The target is a WxL domain-containing protein from Levilactobacillus brevis.

Target sequence: MTAGALGFQSVSDTINFNETLTGNTETIAPVSQPDVLVSDTRGGKNSWTVKAALTAMSTSFPGTLIYQPGDGSSLSLNNQAATIDTGKAASSATDVSDDWSQTWTGAASKGLFLKVPGSSTSGNYNGQINWELDDTPS

Starting nanobody, numbered sequentially along the chain: QVQLVQSGGGLVQAGGSLRLSCAASVRLSDLYYIGWYRQAPGKQRELVADIFRRGLTYYADSGKGRFTISRDNAKNTVYLQMNRLKPEDTAVYYCHALKRGPEDIVAWGQGTQVTVSS

Modelled complex:
Amino acid sequence: MTAGALGFQSVSDTINFNETLTGNTETIAPVSQPDVLVSDTRGGKNSWTVKAALTAMSTSFPGTLIYQPGDGSSLSLNNQAATIDTGKAASSATDVSDDWSQTWTGAASKGLFLKVPGSSTSGNYNGQINWELDDTPS
Amino acid sequence: QVQLVQSGGGLVQAGGSLRLSCAASVRLSDLYYIGWYRQAPGKQRELVADIFRRGLTYYADSGKGRFTISRDNAKNTVYLQMNRLKPEDTAVYYCHALKRGPEDIVAWGQGTQVTVSS
């Protein structure tokens, strides 16, 4: 058999937030976390890296799109790509967002979230995400 | 140890419907991934549809809009509903599952022939 391929089986390039004013700076979850499915049928010791960056937001975007990997840290996706996950070749696709939280309960919540300043306006905010998938042979 | 037992194939005229079944020896909630693949004579095995543990589904273009993957957790069974069948859907269909762990457990069903006559 010839070598397999590395690619996205499916990926959501949009992310949506509903914001209700509270007067406080807060971190909110999106309407739904994006779906990120990676297919790597190359076998062997092949591995991959997924990165994401915010490439556009509605004109009234109120804050910072962050990724929380679940260890207490956060990475900004504004104006730079951030490493989201790594993985290995497998017989099935990998659901990168399988364990991402649909709610924000603190720094341990895993996924994409929006940090919103207290002065922000209530409304719907729509973001565009550029997903990168690189091979990372080891 | 994951065993997958398939049923539901057979011969059908073009335009007809079939529902394929894949019964798992474990709870479906223990499986990270379940997919339906098919292999026609002289062709490589290809993905038809899959479903992940959290319920996310994907459909290959060949069956999109005509095929539906679903699961019944009480019966530990995954289904592929195939509507508006065409002769080019003729193939052996396989279900495939992955259970994550210290080492992943990979399982394949025995295969089910689907034949669509013109």
């Amino acid at each position: 058999m010839t070598a397999g391929a590395l690619g996205f089986q499916s990926v959501s390039d949009t992310i949506n937030f509903n914001e209700t004013l509270t007067g406080n700076t807060e971190t909110i979850a999106p309407v739904s976390q994006p779906d990120v499915l990676v297919s790597d049928t190359r076998g062997g010791k092949n591995s991959w890296t997924v990165k994401a960056a915010l490439t556009a937001m509605s004109t009234s975007f109120p804050g910072t799109l962050i990724y929380q990997p679940g260890d207490g840290s956060s990475l900004s996706l504004n104006n730079q790509a951030a490493t989201i996950d790594t993985g290995k070749a497998a017989s099935s696709a990998t659901d990168v967002s399988d364990d991402w939280s649909q709610t924000w309960t603190g720094a341990a919540s895993k996924g994409l979230f929006l940090k919103v300043p207290g002065s922000s306006t209530s409304g719907n905010y729509n973001g565009q995400i550029n997903w990168e998938l690189d091979d990372t042979p080891s | 140890q994951v065993q997958l037992v398939q049923s539901g194939g057979g011969l059908v005229q073009a335009g007809g419907s079939l529902r394929l079944s894949c019964a798992a020896s474990v709870r479906l909630s223990d499986l990270y991934y379940i997919g339906w693949y098919r292999q026609a004579p002289g062709k490589q095995r290809e993905l038809v549809a899959d479903i992940f543990r959290r319920g996310l589904t994907y459909y290959a273009d060949s069956g999109k809009g005509r095929f539906t993957i679903s699961r019944d957790n009480a019966k530990n069974t995954v289904y592929l509903q195939m509507n508006r069948l065409k002769p080019e859907d003729t193939a052996v269909y396989y279900c495939h599952a992955l259970k994550r762990g210290p080492e992943d457990i990979v399982a394949w069903g025995q295969g089910t022939q689907v034949t669509v006559s013109s």

All structures and binding effects here are predictions, not measurements, and may be mistaken.

## Round 1: Y33F and D50H

Changing the binder with Y33F in CDR1 and D50H in CDR2 is expected to reduce affinity greatly. In the starting design, Y33 rests against target S92 and D50 hydrogen-bonds to target Q9. Phenylalanine lacks the tyrosine hydroxyl, and histidine replaces a small carboxylate with a ring, so either could upset the fit to this polar surface. The variant has no reliable pose, and the starting design remains the reference against which changes are judged.

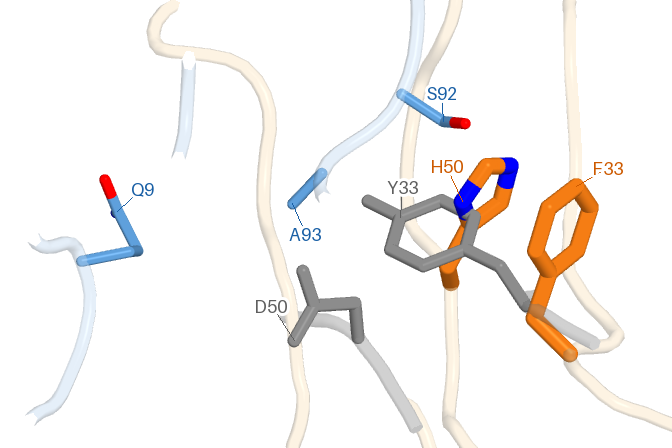
Y33F and D50H beside target Q9, S92 and A93, with old side chains gray, new ones orange and target residues blue. In every panel, a dashed line is a polar contact in that particular model; some don't hold up in repeat predictions, and the text doesn't count them.

## Round 2: R53M, L98F and R100H

R53M in CDR2, with L98F and R100H in CDR3, is expected to reduce affinity sharply. The reference's R53 forms a salt bridge with target D98, whereas L98 and R100 only graze target S92 and T94, respectively. Methionine cannot pair charges, which is a plausible cause, although the variant's own contacts are uncertain. The changes are dropped.

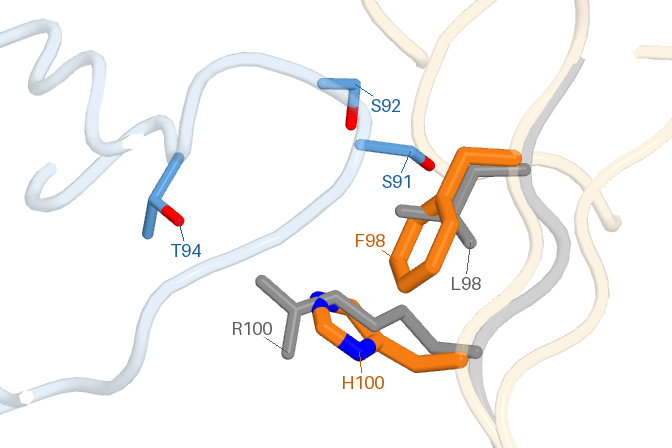
R100H and L98F, overlaid on the reference pose, near target S91, S92 and T94.

## Round 3: R54Y, L56E and Y58S

Together, the CDR2 changes R54Y, L56E and Y58S are expected to reduce affinity greatly and are discarded. Binder R54 forms salt bridges with target D35 and D95 and a hydrogen bond with target S97. Nearby, L56 lies against target D35 and L37, and Y58 against target Q9. Removing a positive charge while adding a negative one probably suits this acidic patch poorly.

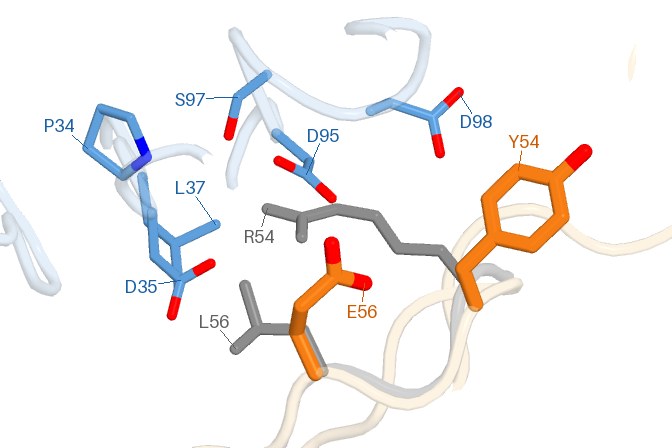
R54Y and L56E on the reference pose, with target D35, L37, D95, S97 and D98.

## Round 4: F52Y and L56F

Pairing F52Y with L56F in CDR2 is expected to reduce affinity markedly, so the reference stands. Binder F52 sits against target L37, A93 and D95, sharing the leucine with binder L56. Enlarging both neighbors may crowd this spot, but without a dependable model of the variant, neither change can be singled out.

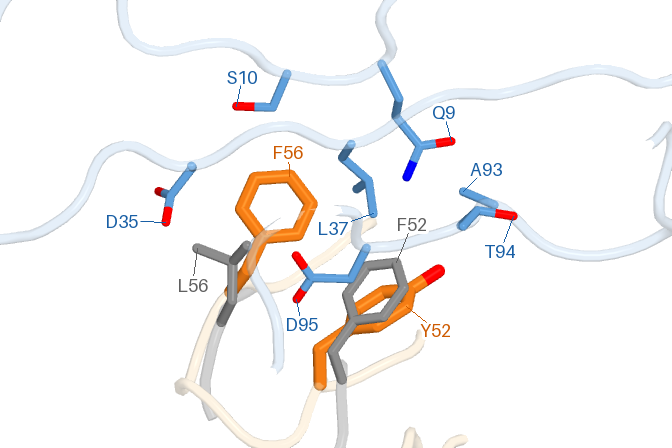
F52Y and L56F among target Q9, D35, L37, A93 and D95.

## Round 5: F52Y, K99R and V106I

With K99R and V106I in CDR3 as its partners, F52Y is expected to leave affinity about the same. Y52 keeps contact with target L37 and D95 and hydrogen-bonds to the backbone of target A93. Neither R99 nor I106 touches the target steadily.

Elsewhere, binder R100 gains a salt bridge with target D85, while binder Y32 and D50 lose their hydrogen bonds, so gains and losses may cancel. The changes are not kept, but the tolerance of tyrosine points to L56F, alone or in combination, as the problem in round 4.

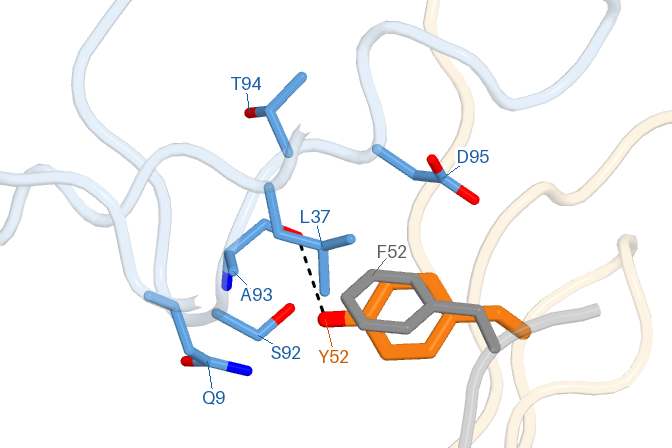
F52Y beside target L37, A93 and D95.

## Round 6: E103D and I105Y

E103D and I105Y, both in CDR3, are expected to enhance affinity, and the variant becomes the reference. Neither position holds a steady contact before or after, so direct contacts do not explain the gain.

The binder does shift on the target. Its framework residue Y37 gains a hydrogen bond to target S91 as its H96 loses one, and framework L47 settles against target S92. Binder D50 moves its hydrogen bond from target Q9 to S92. The shorter acid and larger aromatic side chain may act indirectly, through the shape of the loop.

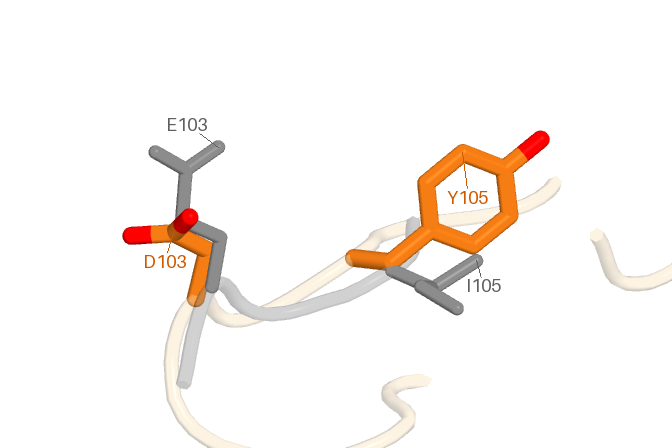
E103D and I105Y, with the old binder laid onto the new pose and no target residue close enough to draw.

## Round 7: Y32R, R53K and R54Y

Adding Y32R in CDR1 and R53K and R54Y in CDR2 is expected to reduce affinity steeply. Binder Y32 hydrogen-bonds to the backbone of target D95, while the two arginines pair with target D35, D95 and D98. Lysine keeps a charge at 53, but tyrosine removes it at 54, and a new arginine at 32 apparently cannot compensate. None is retained.

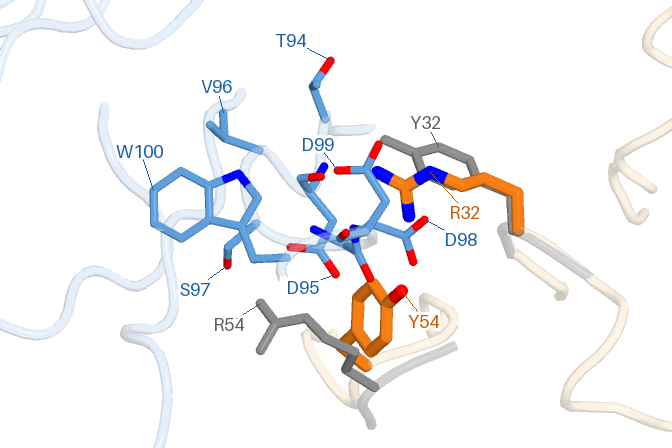
Y32R and R54Y on the reference pose, near target T94, D95, S97 and D98.

## Round 8: Y32D, F52Y and V106I

The combination of Y32D, F52Y and V106I, one in each CDR, is expected to enhance affinity greatly and gives a new reference. Y52 preserves the ring's contacts with target L37, A93 and D95 and adds a hydrogen bond to the A93 backbone. I106 reaches target A90, where valine made no steady contact.

The pose shifts again. Binder Y33 now hydrogen-bonds to target S91 and to the backbone of target S91 and S92, while Y37 and L47 lose the particular contacts they gained in round 6.

D32 gives up the tyrosine's backbone hydrogen bond and places a negative charge near target D98, which looks unfavorable in itself. No change can take sole credit. Since F52Y and V106I were also part of the neutral round 5, their value may depend on the surrounding sequence and pose.

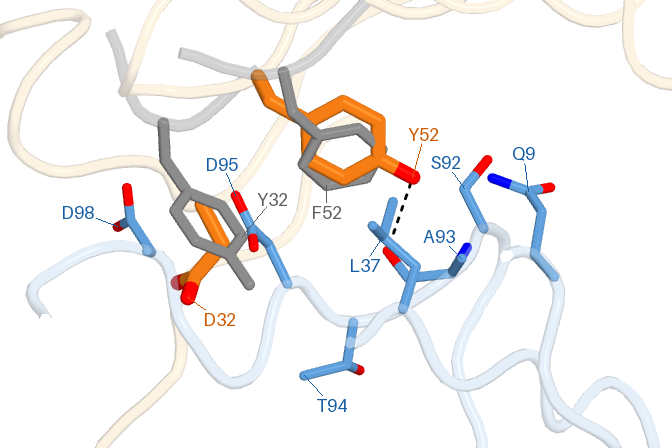
F52Y and Y32D with target L37, A93, D95 and D98.

## Round 9: Y52D, R54H and L98M

Y52D and R54H in CDR2, joined by L98M in CDR3, are expected to reduce affinity severely and are rejected. Aspartate at 52 removes the ring that covers target L37 and brings an acid toward target D95. Histidine, short and mostly neutral, is unlikely to replace the salt bridges of R54. Binder L98 has only glancing contacts to lose.

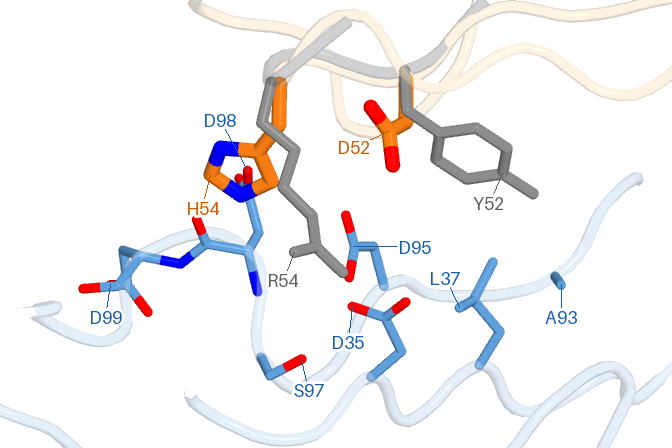
R54H and Y52D on the reference pose, facing target D35, L37, A93 and D95.

## Round 10: R54N and D104Q

Making R54N in CDR2 and D104Q in CDR3 is expected to reduce affinity greatly, leaving the reference in place. Binder R54 engages target D35 and D95, and binder D104 lies against target K88. Both changes put a neutral amide where a charge faces its opposite, so lost electrostatic attraction is a reasonable explanation.

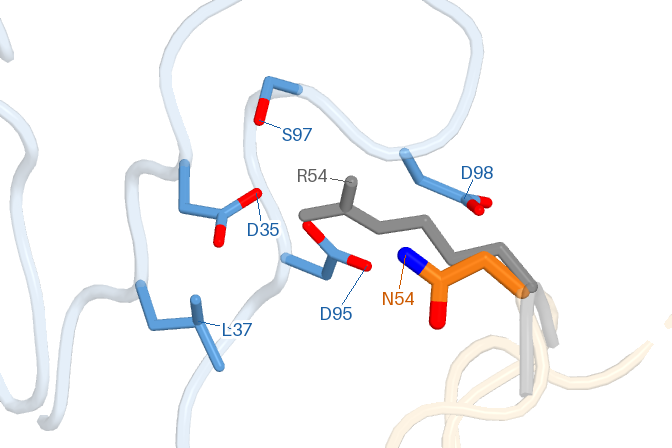
R54N on the reference pose, amid target D35, D95, S97 and D98.

## Round 11: Y52F and L56A

In CDR2, Y52F and L56A are expected to reduce affinity sharply, and neither is kept. Phenylalanine cannot make the hydroxyl's hydrogen bond to the backbone of target A93. Binder L56 now only brushes target D95, but trimming it to alanine might remove support for neighboring side chains. The two effects cannot be separated.

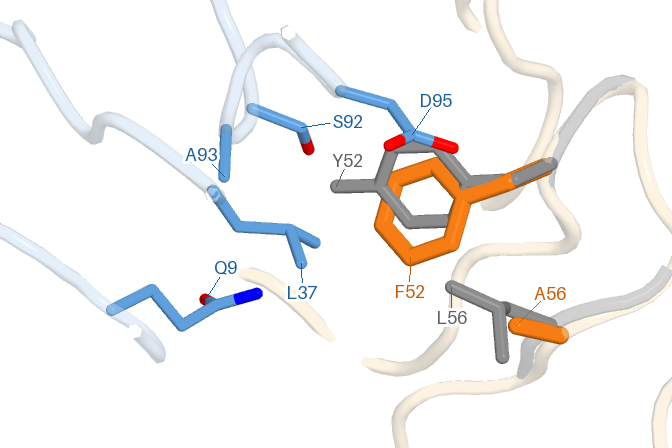
Y52F and L56A on the reference pose, beside target L37, A93 and D95.

## Round 12: Y33W, R53L and D103T

Spread across the three CDRs, Y33W, R53L and D103T are expected to reduce affinity strongly and are set aside. Tryptophan lacks the hydroxyl with which Y33 can bond to target S91 and S92, and leucine cannot keep the salt bridge to target D98. These losses seem more important than the faint contact between binder D103 and target K88.

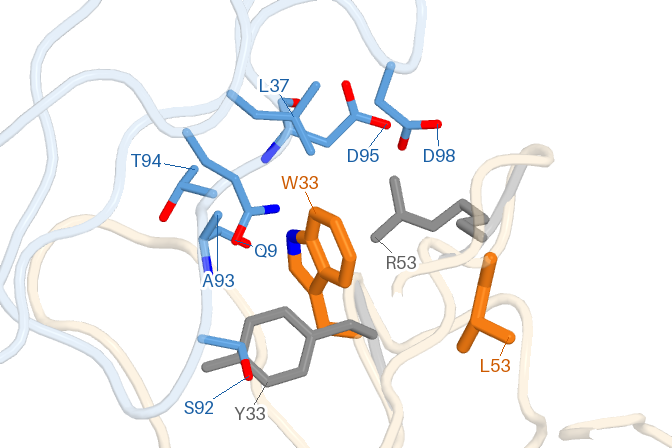
Y33W and R53L on the reference pose, with target S92, A93, D95 and D98.

## Round 13: Y33W and L56I

When Y33W accompanies L56I, the pair is expected to reduce affinity greatly, and the reference holds. Binder R53 is intact this time, which strengthens the suspicion that a bulky indole fits poorly where Y33 meets target S91, S92 and A93. Even so, isoleucine branches closer to the backbone than leucine and could disturb CDR2.

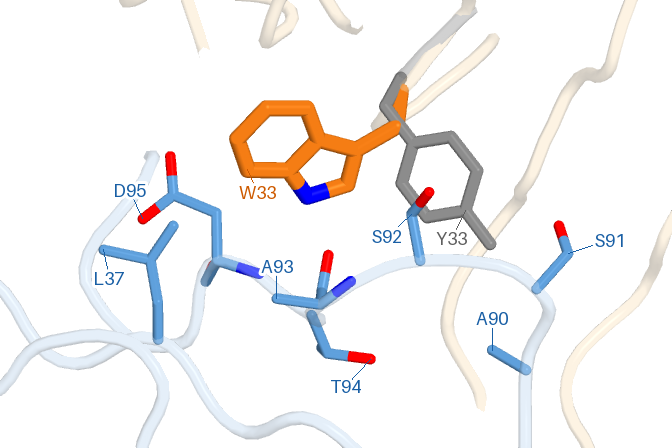
Y33W on the reference pose, against target S91, S92 and A93.

## Round 14: R53Y and I106Y

Two tyrosines, R53Y in CDR2 and I106Y in CDR3, are expected to reduce affinity substantially and are not adopted. The first removes the charge that pairs with target D98. The second puts a large ring where isoleucine fits against target A90. Lost attraction and crowding are both possible, but the variant cannot be placed with confidence.

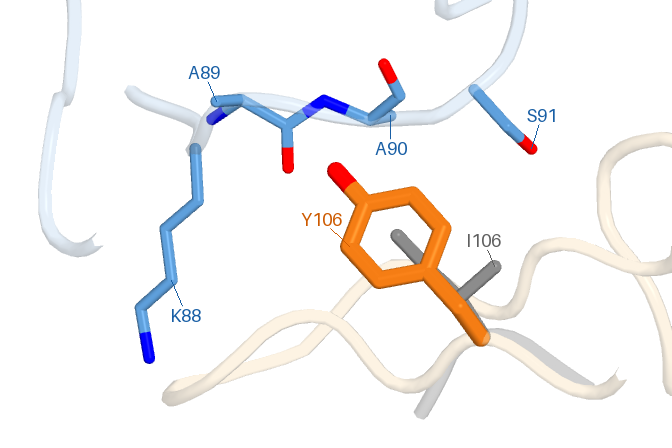
I106Y on the reference pose, near target K88, A89, A90 and S91.

## Round 15: D50S and R54K

The CDR2 pair D50S and R54K is expected to reduce affinity steeply, so it is dropped. Serine may be too short to keep the hydrogen bond from D50 to target S92. Lysine retains the charge of R54 but lacks its broad guanidinium group, which can engage target D35, D95 and S97 together. Charge alone may therefore be insufficient, though D50S could also account for the result.

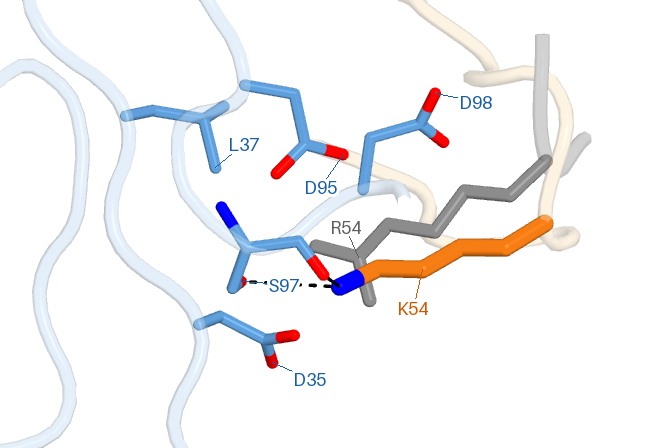
R54K among target D35, L37, D95, S97 and D98.

## Round 16: R53I and H96Q

Combining R53I in CDR2 with H96Q in CDR3 is expected to reduce affinity greatly, and the reference is unchanged. Isoleucine offers target D98 no countercharge. Binder H96 both lies against and hydrogen-bonds to target S91, and a flexible glutamine, though polar, may not reproduce the ring's geometry.

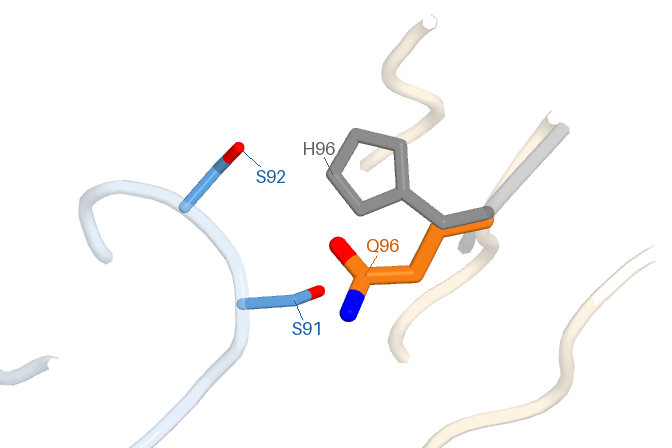
H96Q on the reference pose, next to target S91 and S92.

## Round 17: R53W, D103W and D104E

R53W in CDR2, alongside D103W and D104E in CDR3, is expected to reduce affinity severely. Position 53 again loses the charge that complements target D98. Near target K88, position 103 becomes much bulkier and the acid at 104 grows longer, which may also disturb the fit. All three changes are discarded.

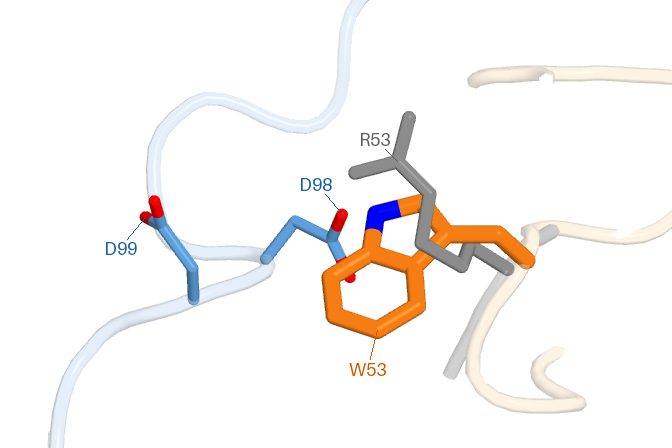
R53W on the reference pose, near target D98 and D99.

## Round 18: Y52F, L56V and L98I

Y52F and L56V in CDR2, with L98I in CDR3, are expected to reduce affinity greatly and are not carried forward. Both leucines make only marginal target contact, so the missing hydrogen bond to target A93 is the most visible cost. As in round 11, however, position 56 changes too, and an effect on loop shape remains possible.

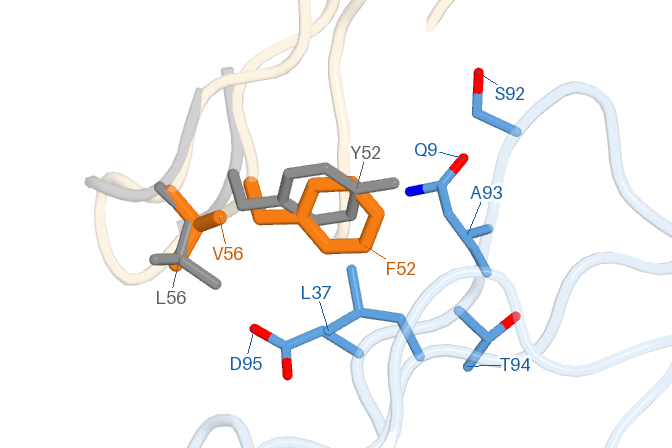
Y52F and L56V on the reference pose, with target L37, A93 and D95.

## What the target wants

The best design is the reference from round 8. It carries Y32D, F52Y, E103D, I105Y and V106I, which together are expected to enhance affinity greatly over the start, and its interface is modelled with confidence.

Final sequence: QVQLVQSGGGLVQAGGSLRLSCAASVRLSDLDYIGWYRQAPGKQRELVADIYRRGLTYYADSGKGRFTISRDNAKNTVYLQMNRLKPEDTAVYYCHALKRGPDDYIAWGQGTQVTVSS

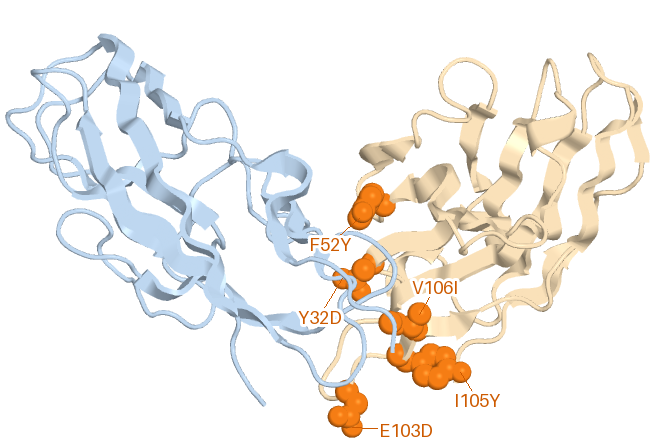
The final complex, with the target pale blue, the binder pale orange and side chains that differ from the start as orange spheres.

The predictions favor arginines at binder positions 53 and 54, facing the acidic patch of target D35, D95 and D98. They favor tyrosine at 52, whose ring covers target L37 while its hydroxyl reaches the target backbone, and leucine at neighboring 56. The target loop around S91 and S92 takes hydrogen-bonding partners: binder Y33, Y37, D50 and H96. Around this core, binder R100 pairs with target D85, binder D104 meets target K88, and the compact, hydrophobic binder I106 rests on target A90. Binder D32, D103 and Y105 belong to the favored combinations, although their contacts do not explain why.

The predictions disfavor combinations that replace R53 or R54, even with lysine, exchange Y33 for another aromatic residue, alter L56, or put an acid at 52. Because every round changes several residues, these preferences are inferred from recurring patterns, and none is established for a single position alone.